# Reviewing a nanobody design against a TatD family DNase

A loop tryptophan dominates this site on the target, a TatD DNase family protein from Bacteroidota. TatD proteins are metal-dependent nucleases. The binder is a nanobody, and both chains are numbered sequentially from their first residue. All structures and binding outcomes here were computed, and none has been tested in the laboratory.

Target sequence: MEWIDTHTHLFLPEFDADRDAVIQRALQTGVKYMLLPNIDENSLQSLYACATQYADCCKAMMGLHPCSVNREVKKQLQIIAKQFDENKFIAVGEIGLDYYWDLTYRAEQLEAFRTQLHWAGEWHLPVSVHSRSSLDDCIQEIKNIQRGQLKGVFHCFTGTIEQAKQIIDLGFALGIGGVITFPKSTALRETISQIPPAHIVLETDAPYLSPVPFRGKRNESSRIPYIAQTLSSLYDLHESEIARITTANALRIFPI

Starting nanobody: QVQLVESGGGLVQAGGSLRLSCAASGLSFIDYDLGWFRQAPGKEREFVAAITRLGITIYADSVKGRFTISRDNSKNTQYLQMNSLKPEDTAVYYCAAPPGEDDEGSYANLYWGQGTQVTVSS

A model of the two together, with the target as the first chain:
């Protein structure tokens, strides 16, 4: 069985001690590609080091994360845009809106999101979307721009069936991670059981959100099969079918 | 059960420094954004600083440049370094670990410490 982890931060310092072992375990498990979303101007060096050292399996995305947006957003975007002139990436990401902690820079986040969506459409790259306390706004911003040029993934989807349908109607897939395995995630499991698996991609969000039975431990891309086991039960499909479908979905979305 | 315990508060002269710590038990900080809030007498609790799981720091305008939030997931601890303290920083300071994505749609997992008093004399 082959898998793709569509959202993982293997370049973060949490993996500095054993990154190679983590990646080798993922490869041994059958995780063929690990997609690495950038965060901001401060994570560029570590992102490039990881993607270069593990070029056969680790593929970089480039973008400015909404939590990193500040009053200097135009300068931040200039730095991120320059990366696309100098390097190739499989997606624009991680981008979006985060209204959880502080709304001081809501306008700047919207500017960054709209700008980077425009880049994705113009450069024919898929998008990896972050949302927190902002899912309806992310959907609406994409609706406002969409004319057939945008596709991608709503990363770590935990929304309602109505939000899922809107995302799918926009040509986007749902990123499903370890949260689907959590005992409290009954509503999410019910929602996902109603969605055709053709709209699902898998992710870990490592080092975070370890699936059951690894709650409280550092996550890693080798945990993808534990997320898939839950989907296998929800869809009444063999795990090998989940692997085939979700891997095909990811390859259709991302130019790996 | 989850417990957050603040320490490092006290009395300090204006212009001085304090370092607050918050240690957790029953909860692993790796999955959580972490925050600090404060409440002065007769006022509402207000946001001071946050640090996301990704290490991104967010500060209220009133403390930018003076306060630094950090985390050490291996010690299950977060810190607030407070420099250039002013009398208006006098408050009870609370450590917070608000719901992560694993608690989607639930406030029941909003965790607060008991608070530590910071008093800045003029």
């Amino acid at each position: 069985m082959e898998w793709i982890d569509t959202h993982t931060h293997l370049f973060l310092p949490e993996f500095d001690a054993d990154r190679d072992a983590v990646i080798q375990r993922a490869l041994q498990t059958g995780v063929k590609y690990m997609l690495l979303p950038n965060i901001d101007e401060n994570s560029l060096q570590s992102l490039y080091a990881c993607a270069t050292q593990y070029a056969d399996c680790c593929k970089a995305m480039m973008g400015l994360h909404p939590c990193s947006v500040n009053r200097e957003v135009k300068k931040q975007l200039q730095i991120i845009a320059k990366q696309f002139d100098e390097n190739k990436f499989i997606a624009v990401g991680e981008i979006g809106l985060d209204y959880y902690w502080d709304l001081t820079y809501r306008a700047e986040q919207l500017e960054a999101f709209r700008t980077q969506l425009h880049w994705a459409g113009e450069w024919h790259l898929p998008v990896s979307v972050h949302s927190r306390s902002s899912l309806d706004d992310c959907i609406q911003e994409i609706k406002n721009i969409q004319r057939g040029q945008l596709k991608g993934v709503f990363h770590c989807f935990t929304g309602t069936i109505e939000q899922a349908k809107q995302i799918i109607d926009l040509g986007f897939a749902l990123g499903i991670g370890g949260v689907i395995t959590f005992p409290k995630s009954t509503a999410l499991r019910e929602t996902i059981s109603q969605i055709p698996p053709a709209h699902i991609v898998l992710e870990t969000d490592a080092p975070y959100l370890s699936p059951v039975p690894f709650r409280g431990k550092r996550n890693e891309s080798s945990r993808i099969p534990y997320i898939a086991q839950t989907l296998s039960s929800l869809y009444d499909l063999h795990e090998s079918e989940i692997a085939r479908i979700t891997t095909a979905n990811a390859l259709r979305i991302f130019p790996i | 059960q989850v417990q957050l315990v603040e320490s490092g508060g006290g009395l300090v002269q204006a212009g001085g420094s304090l370092r607050l710590s918050c240690a957790a038990s029953g909860l692993s900080f790796i999955d959580y954004d972490l925050g600090w809030f404060r409440q002065a007498p007769g006022k509402e609790r207000e946001f001071v600083a946050a640090i996301t799981r990704l290490g991104i720091t967010i500060y209220a305008d009133s403390v930018k440049g003076r306060f630094t939030i950090s985390r050490d997931n291996s010690k299950n601890t977060q810190y607030l370094q407070m420099n250039s303290l002013k009398p208006e920083d006098t408050a009870v300071y609370y450590c917070a670990a608000p719901p992560g994505e694993d608690d989607e749609g639930s406030y029941a997992n909003l965790y607060w410490g008991q608070g530590t008093q910071v008093t800045v004399s003029s």

That tryptophan is the target's Trp101. In the starting design it was surrounded by the binder's Asp33 from CDR1, framework Phe37 and Phe47, Ala50 and Ile58 from CDR2, and Pro98 from CDR3. Asp33 also formed a salt bridge with the target's Arg132. Each design below was compared with the template, meaning the best design up to that point.

## Arginine 53 to isoleucine

This design changed arginine 53 to isoleucine in CDR2. It was expected to be a stronger binder than the starting design and became the template. Arg53 had lain against the target's Tyr208 and hydrogen-bonded to it through its own backbone; Ile53 kept both contacts. A likely reason for the gain is that an uncharged, greasy side chain suits the face of a tyrosine better than a charged one.

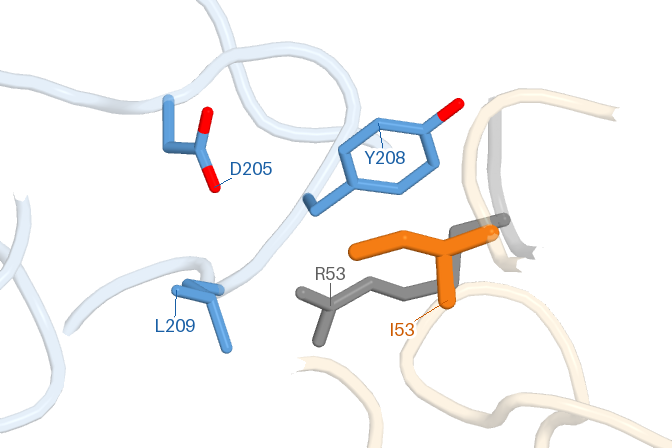
Arginine 53 to isoleucine, with the old side chain gray, the new one orange, and the target's Asp205, Tyr208 and Leu209 blue. Throughout, dashed lines are the polar contacts of just the one model drawn; some don't hold up in repeat predictions, and the text doesn't count them.

## Isoleucine 53 to valine, with isoleucine 56 to glycine

Both substitutions were in CDR2. Predicted binding was greatly reduced, and the template stayed as it was. Val53 preserved the packing and backbone hydrogen bond to the target's Tyr208. Gly56, however, lost Ile56's contacts with the target's Ile39, His65 and Cys67. The missing side chain probably left a nonpolar gap, although the pair was not separated.

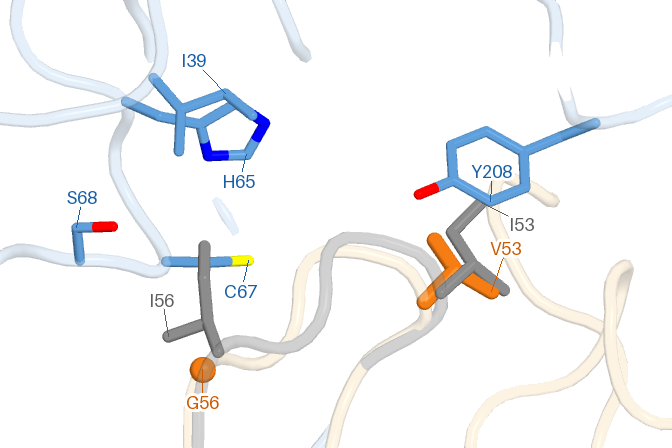
Isoleucine 53 to valine and isoleucine 56 to glycine near the target's Ile39, His65, Cys67, Ser68 and Tyr208.

## Threonine 52 to isoleucine, with isoleucine 58 to phenylalanine

These two CDR2 substitutions were expected to enhance affinity, and the design became the new template. Thr52 had made only marginal contact with the target's Cys67 and Trp101, whereas Ile52 packed against both. Phe58 kept Ile58's contacts with Trp101 and Asp102 and added Cys67. More nonpolar surface around the tryptophan plausibly helped, but the contribution of each change is unknown.

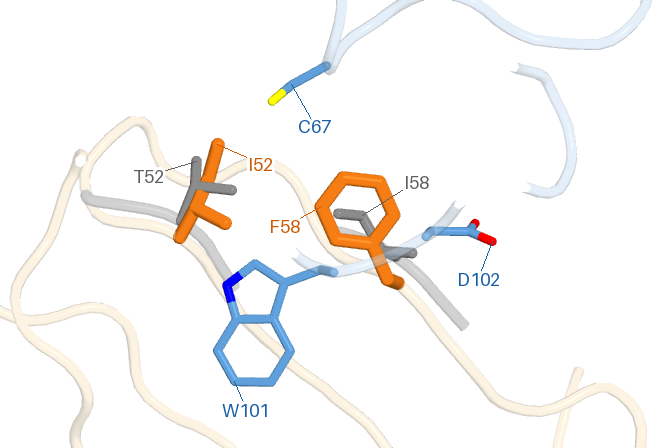
Threonine 52 to isoleucine and isoleucine 58 to phenylalanine around the target's Cys67, Trp101 and Asp102.

## Aspartate 33 to glutamate, with glycine 100 to arginine

One substitution fell in CDR1 and the other in CDR3. The design was expected to be a much weaker binder, so the template was retained. Glu33 reproduced Asp33's hydrogen bond and packing to the target's Trp101 and its salt bridge to Arg132. Gly100 had only grazed Arg132; Arg100 lay against the target's Leu209 instead. Extra positive charge close to Arg132 may have been unfavorable, but the longer acid could equally be at fault.

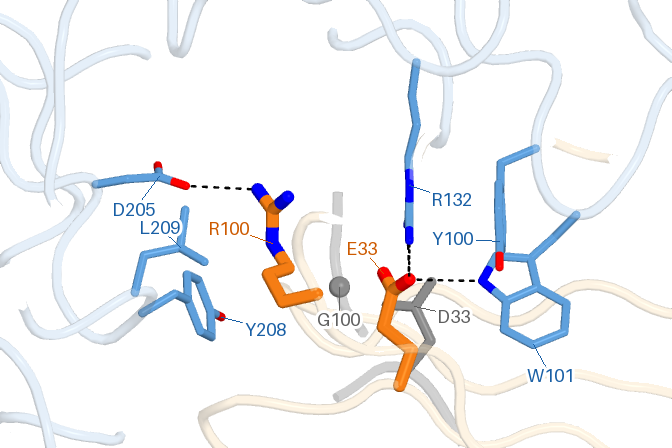
Aspartate 33 to glutamate and glycine 100 to arginine near the target's Tyr100, Trp101, Arg132, Asp205, Tyr208 and Leu209.

## Serine 28 to threonine, with leucine 54 to phenylalanine

With these changes in CDR1 and CDR2, the modelled interface deteriorated plainly, and the template did not change. Thr28 still touched the target's Gly216 but lost Ser28's side-chain hydrogen bond to its backbone. Phe54 held Leu54's contacts with the target's Ile39, His65 and Tyr208 and added His9 and Leu12. Meanwhile Ile53 lost its backbone hydrogen bond to Tyr208, and Phe58 its packing on Cys67. The larger ring may have disturbed its neighbors, so more contacts did not mean better predicted binding.

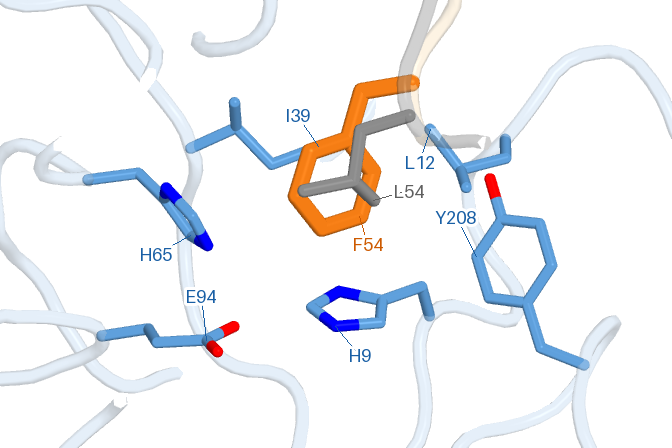
Leucine 54 to phenylalanine near the target's His9, Leu12, Ile39, His65, Glu94 and Tyr208.

## Alanine 50 to arginine, with serine 106 to threonine

This design altered CDR2 and CDR3. Predicted binding was greatly reduced, leaving the template in place. Arg50 still packed on the target's Trp101 and gained a salt bridge with Asp102. Yet the pose shifted, and the binder's Phe47, Ile52 and Phe58 all lost Trp101. Arginine's bulk probably crowded out those nonpolar partners. Thr106 made no steady contact, where Ser106 had made only slight ones.

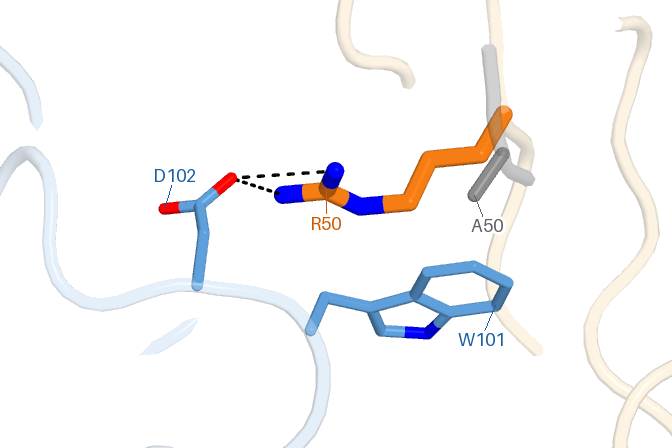
Alanine 50 to arginine beside the target's Trp101 and Asp102.

## Aspartate 31 to methionine, with aspartate 33 to glutamate

These were both CDR1 substitutions. The design was expected to be a far weaker binder, and the template was kept. Asp31 had formed a salt bridge with the target's Arg215 and a side-chain hydrogen bond to the backbone of Leu209; Met31 made no steady contact. Uncharged methionine cannot replace that salt bridge, a probable part of the loss. Glu33 again matched Asp33's contacts, while the pose shifted and Ser28 came away from the target's Gly216.

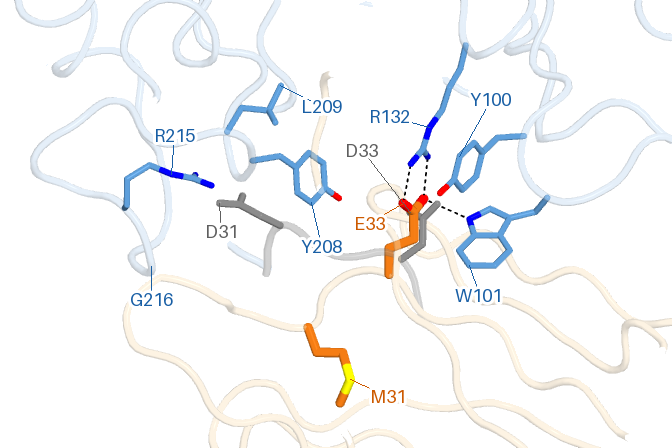
Aspartate 31 to methionine and aspartate 33 to glutamate near the target's Tyr100, Trp101, Arg132, Tyr208, Leu209, Arg215 and Gly216.

## Leucine 54 to valine, with glutamate 101 to leucine

The substitutions sat in CDR2 and CDR3. Together they were expected to reduce affinity severely, and the template remained. Val54 only brushed the residues Leu54 had packed on, the target's Ile39, His65 and Tyr208. Leu101 removed a negative charge lying close to the target's Glu94 and Asp205, and packed on Leu209. Even so, Pro99 and Asp102 lost their backbone hydrogen bonds to Arg132. Valine's shorter side chain may explain the weaker packing at 54, but not necessarily the whole result.

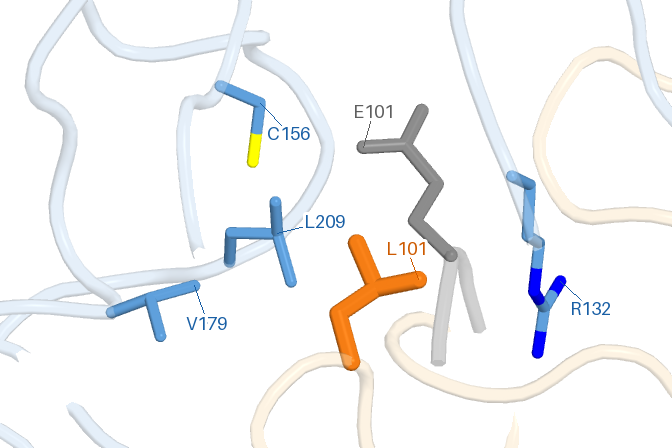
Glutamate 101 to leucine near the target's Arg132, Cys156, Val179 and Leu209, with the old binder laid onto the new pose.

## Leucine 54 to isoleucine, with tyrosine 107 to phenylalanine

Changing these CDR2 and CDR3 residues made for a weaker predicted binder, by a plain margin, and the template stood. Ile54 retained contact with the target's Ile39, His65 and Tyr208. Tyr107 had packed on the target's Val179, Phe182 and Leu209, but Phe107 merely brushed Lys184. That lost packing is the likelier cause, though the substitutions were not tested apart.

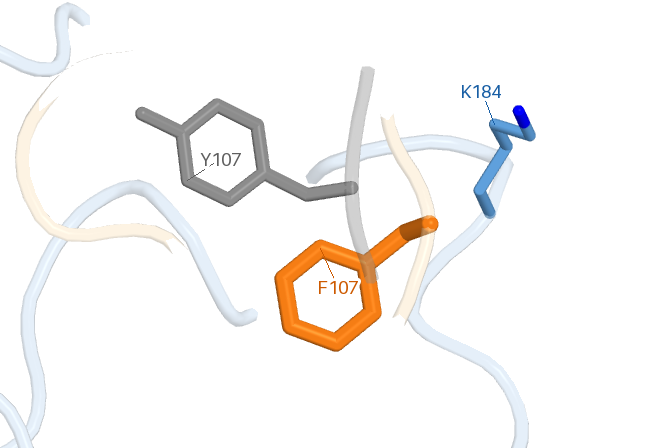
Tyrosine 107 to phenylalanine near the target's Lys184, with the old binder laid onto the new pose.

## Isoleucine 56 to proline, with phenylalanine 58 to methionine

In this CDR2 pair, the modelled interface deteriorated greatly, and the template was unchanged. Pro56 kept the target's Cys67 and Ser68 and added Ile39 and His65. Met58 held on to Cys67 but lost Trp101 and Asp102. The pose also shifted, releasing Ser28 from the target's Gly216. Losing an aromatic side chain beside the tryptophan may have mattered, but proline's share is unresolved.

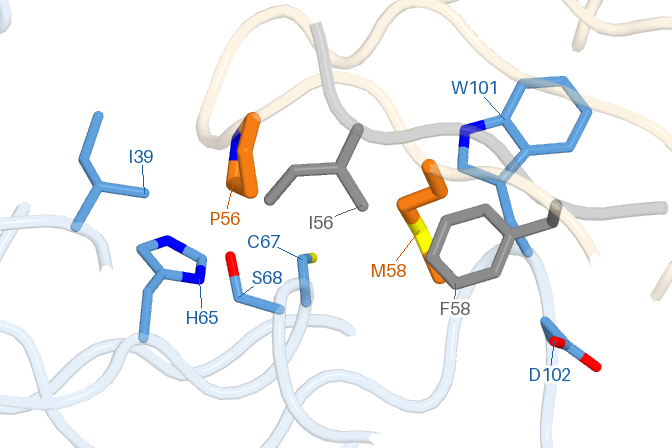
Isoleucine 56 to proline and phenylalanine 58 to methionine near the target's Ile39, His65, Cys67, Ser68, Trp101 and Asp102.

## Proline 98 to valine, with glutamate 104 to aspartate

Both CDR3 substitutions were carried forward: predicted binding was improved, and this design became the template. Val98 packed on the target's Tyr100 and Trp101 just as Pro98 had. Asp104 made only marginal contact with Tyr100 and Ser133, where Glu104 had made none that was steady. The clearer changes were nearby. Gly100 gained a backbone hydrogen bond to the target's Arg132, and Glu101 moved away from the target's acids to form a salt bridge with Lys184. That better charge pairing is a plausible source of the gain, but neither substitution can claim it alone.

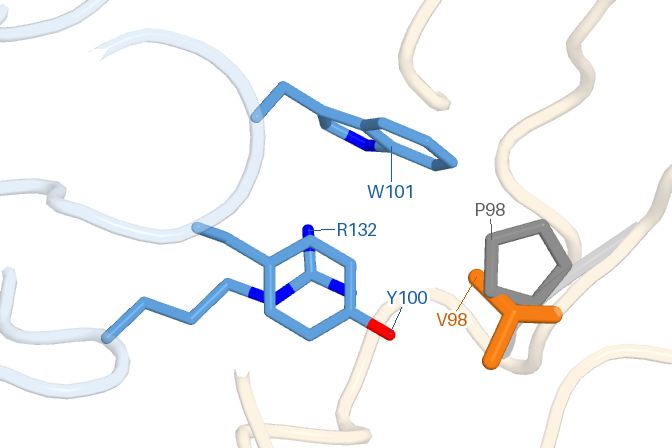
Proline 98 to valine near the target's Tyr100, Trp101 and Arg132.

## Alanine 50 to phenylalanine

This single CDR2 substitution was expected to weaken binding greatly, and the template was retained. Phe50 packed on the target's Trp101, as Ala50 had. But the binder's Phe47 and Phe58 both lost Trp101, and Phe58 also lost Asp102. The added bulk probably displaced two aromatic partners to make room for one.

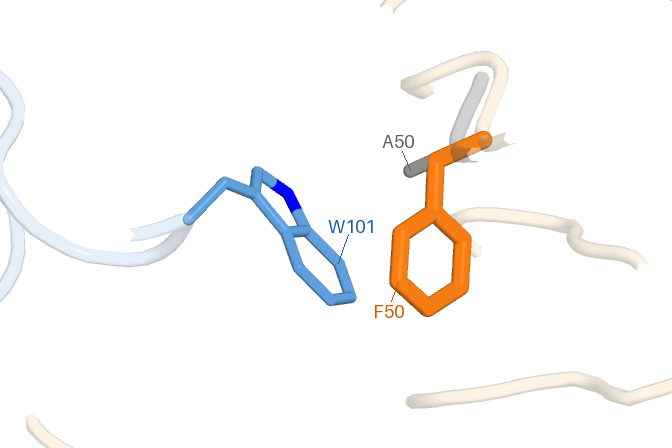
Alanine 50 to phenylalanine beside the target's Trp101.

## Alanine 50 to phenylalanine, with isoleucine 53 to glycine

Here the previous substitution was joined by another in CDR2. Predicted binding was again far below that of the template, which stayed. Phe50 kept Trp101 while Phe47 lost it. Gly53 preserved the backbone hydrogen bond to the target's Tyr208 but, having no side chain, lost the packing. Since Phe50 alone had already been expected to be very costly, glycine's own effect cannot be read from this design.

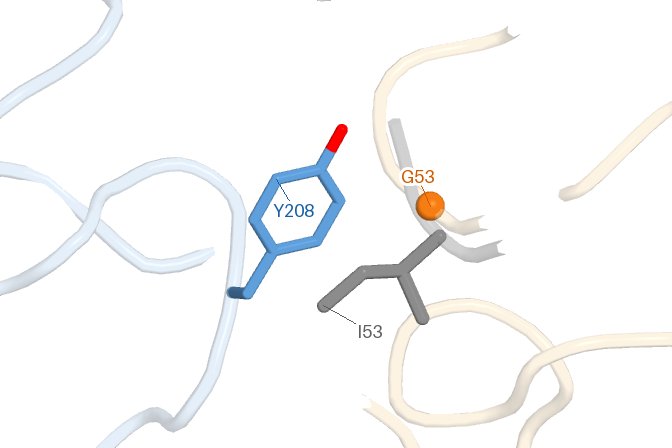
Isoleucine 53 to glycine beside the target's Tyr208.

## Proline 99 to phenylalanine, with aspartate 102 to glutamate

These CDR3 changes were expected to give a plainly weaker binder, and the template held. Phe99 gained packing on the target's Phe182 and Leu209 but lost Pro99's backbone hydrogen bond to Arg132. Asp102 had bonded to and packed on the target's Tyr100, with another backbone hydrogen bond to Arg132; Glu102 only brushed Lys184. The new nonpolar contacts probably did not repay those lost polar ones.

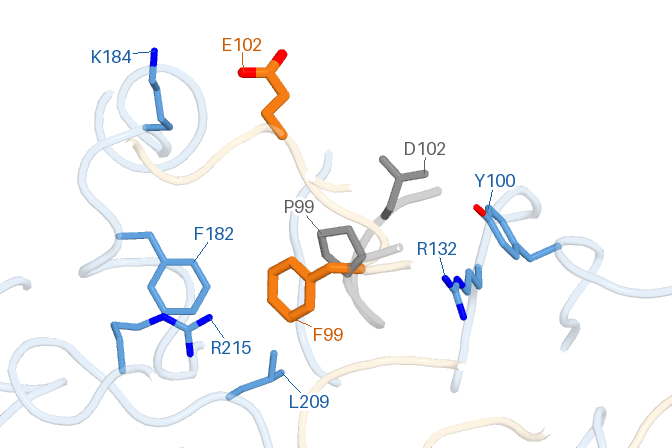
Proline 99 to phenylalanine and aspartate 102 to glutamate near the target's Tyr100, Arg132, Phe182, Lys184, Leu209 and Arg215.

## Aspartate 33 to glutamine

This lone CDR1 substitution was expected to reduce affinity greatly, so the template was kept. Gln33 still packed on and hydrogen-bonded to the target's Trp101, and it hydrogen-bonded to Arg132. What it lacked was Asp33's negative charge, and so the salt bridge. That is the likeliest reason for the loss, with Phe37 also losing Trp101.

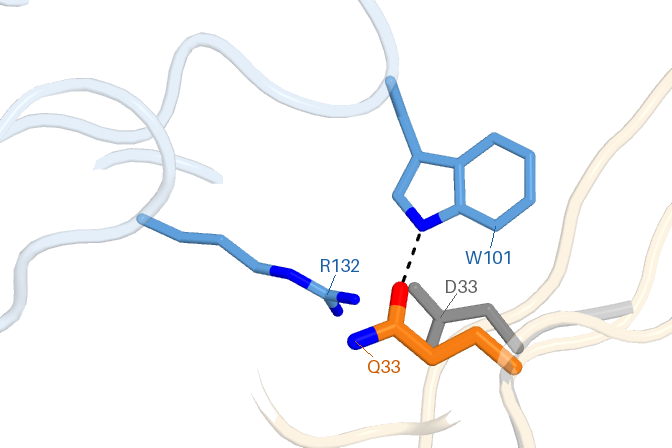
Aspartate 33 to glutamine near the target's Trp101 and Arg132.

## Isoleucine 56 to glutamine, with aspartate 103 to serine

With one substitution in CDR2 and one in CDR3, predicted binding was much reduced, and the template persisted. Gln56 kept the target's Cys67 and Ser68 and added a hydrogen bond to Ser68. Ser103 exchanged Asp103's packing on Arg132 and backbone hydrogen bond to Ser133 for hydrogen bonds to Thr158. Glu101 lost its salt bridge with Lys184 and again lay near Asp205. Removing the acid beside Arg132 may have hurt, but the glutamine was not tested alone.

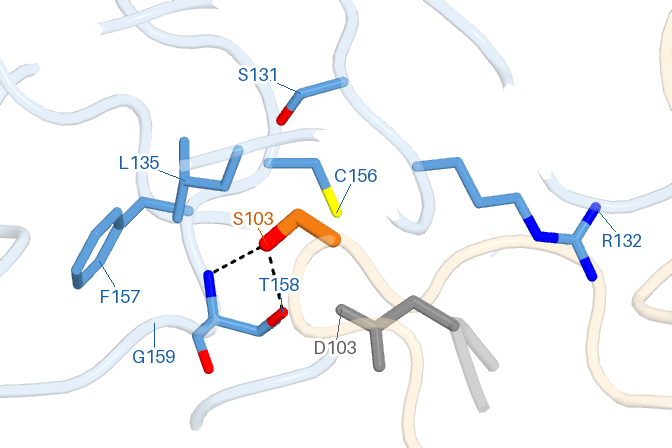
Aspartate 103 to serine near the target's Ser131, Arg132, Leu135, Cys156, Phe157, Thr158 and Gly159, with the old binder laid onto the new pose.

## Isoleucine 52 to leucine, with leucine 110 to tyrosine

This CDR2 and CDR3 pair was expected to be a far weaker binder than the template, which was not replaced. Leu52 packed on the target's Cys67 and Trp101 exactly as Ile52 had, and Tyr110 made no more than marginal contact, like Leu110. Elsewhere, Phe37 lost Trp101 and Glu101 lost Lys184. The contacts at the changed positions do not explain so large a drop.

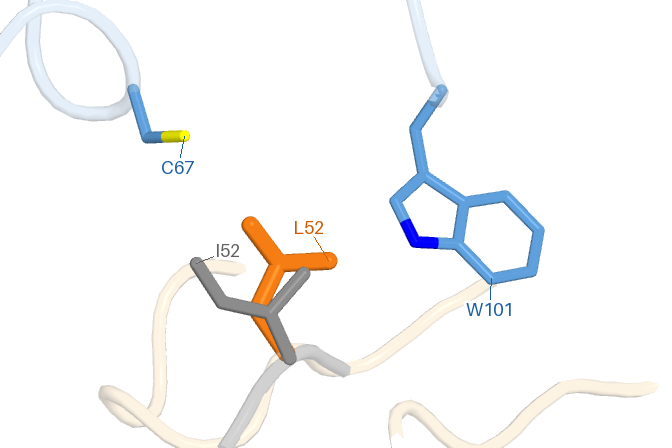
Isoleucine 52 to leucine near the target's Cys67 and Trp101.

## The best design

The best design was the template carrying isoleucine at 52 and 53, phenylalanine at 58, valine at 98 and aspartate at 104. It was expected to be a much stronger binder than the starting nanobody.

Final nanobody: QVQLVESGGGLVQAGGSLRLSCAASGLSFIDYDLGWFRQAPGKEREFVAAIIILGITFYADSVKGRFTISRDNSKNTQYLQMNSLKPEDTAVYYCAAVPGEDDDGSYANLYWGQGTQVTVSS

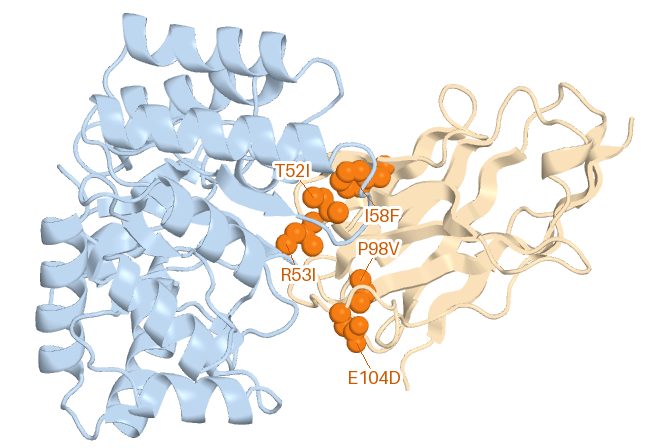
The final complex, with the target pale blue, the binder pale orange, and side chains that differ from the start as orange spheres.

## What this target wants from a binder

The predictions favor a close nonpolar setting for the target's Trp101: Phe37, Phe47 and Phe58, with Ile52 and Val98 alongside. Position 50 should stay small. Phenylalanine there was costly by itself, and arginine fared badly in a pair.

Position 33 calls for aspartate. Glutamine failed alone despite keeping hydrogen bonds, which points to the need for negative charge. Glutamate kept that charge but appeared only in poor pairs, so it remains doubtful. Asp31 appears useful opposite Arg215, and Asp102 and Asp103 near Tyr100 and Arg132, though their replacements were all tested in company. Glu101 is best placed when it reaches Lys184 and avoids the target's acids.

Against Tyr208, isoleucine at 53 was favored over arginine. Leucine at 54 and isoleucine at 56 are the safest choices, since every design that replaced them fell short, always alongside another change. The main things to avoid are bulk at 50, loss of the acid at 33, and trusting a new contact without checking what its neighbors gave up.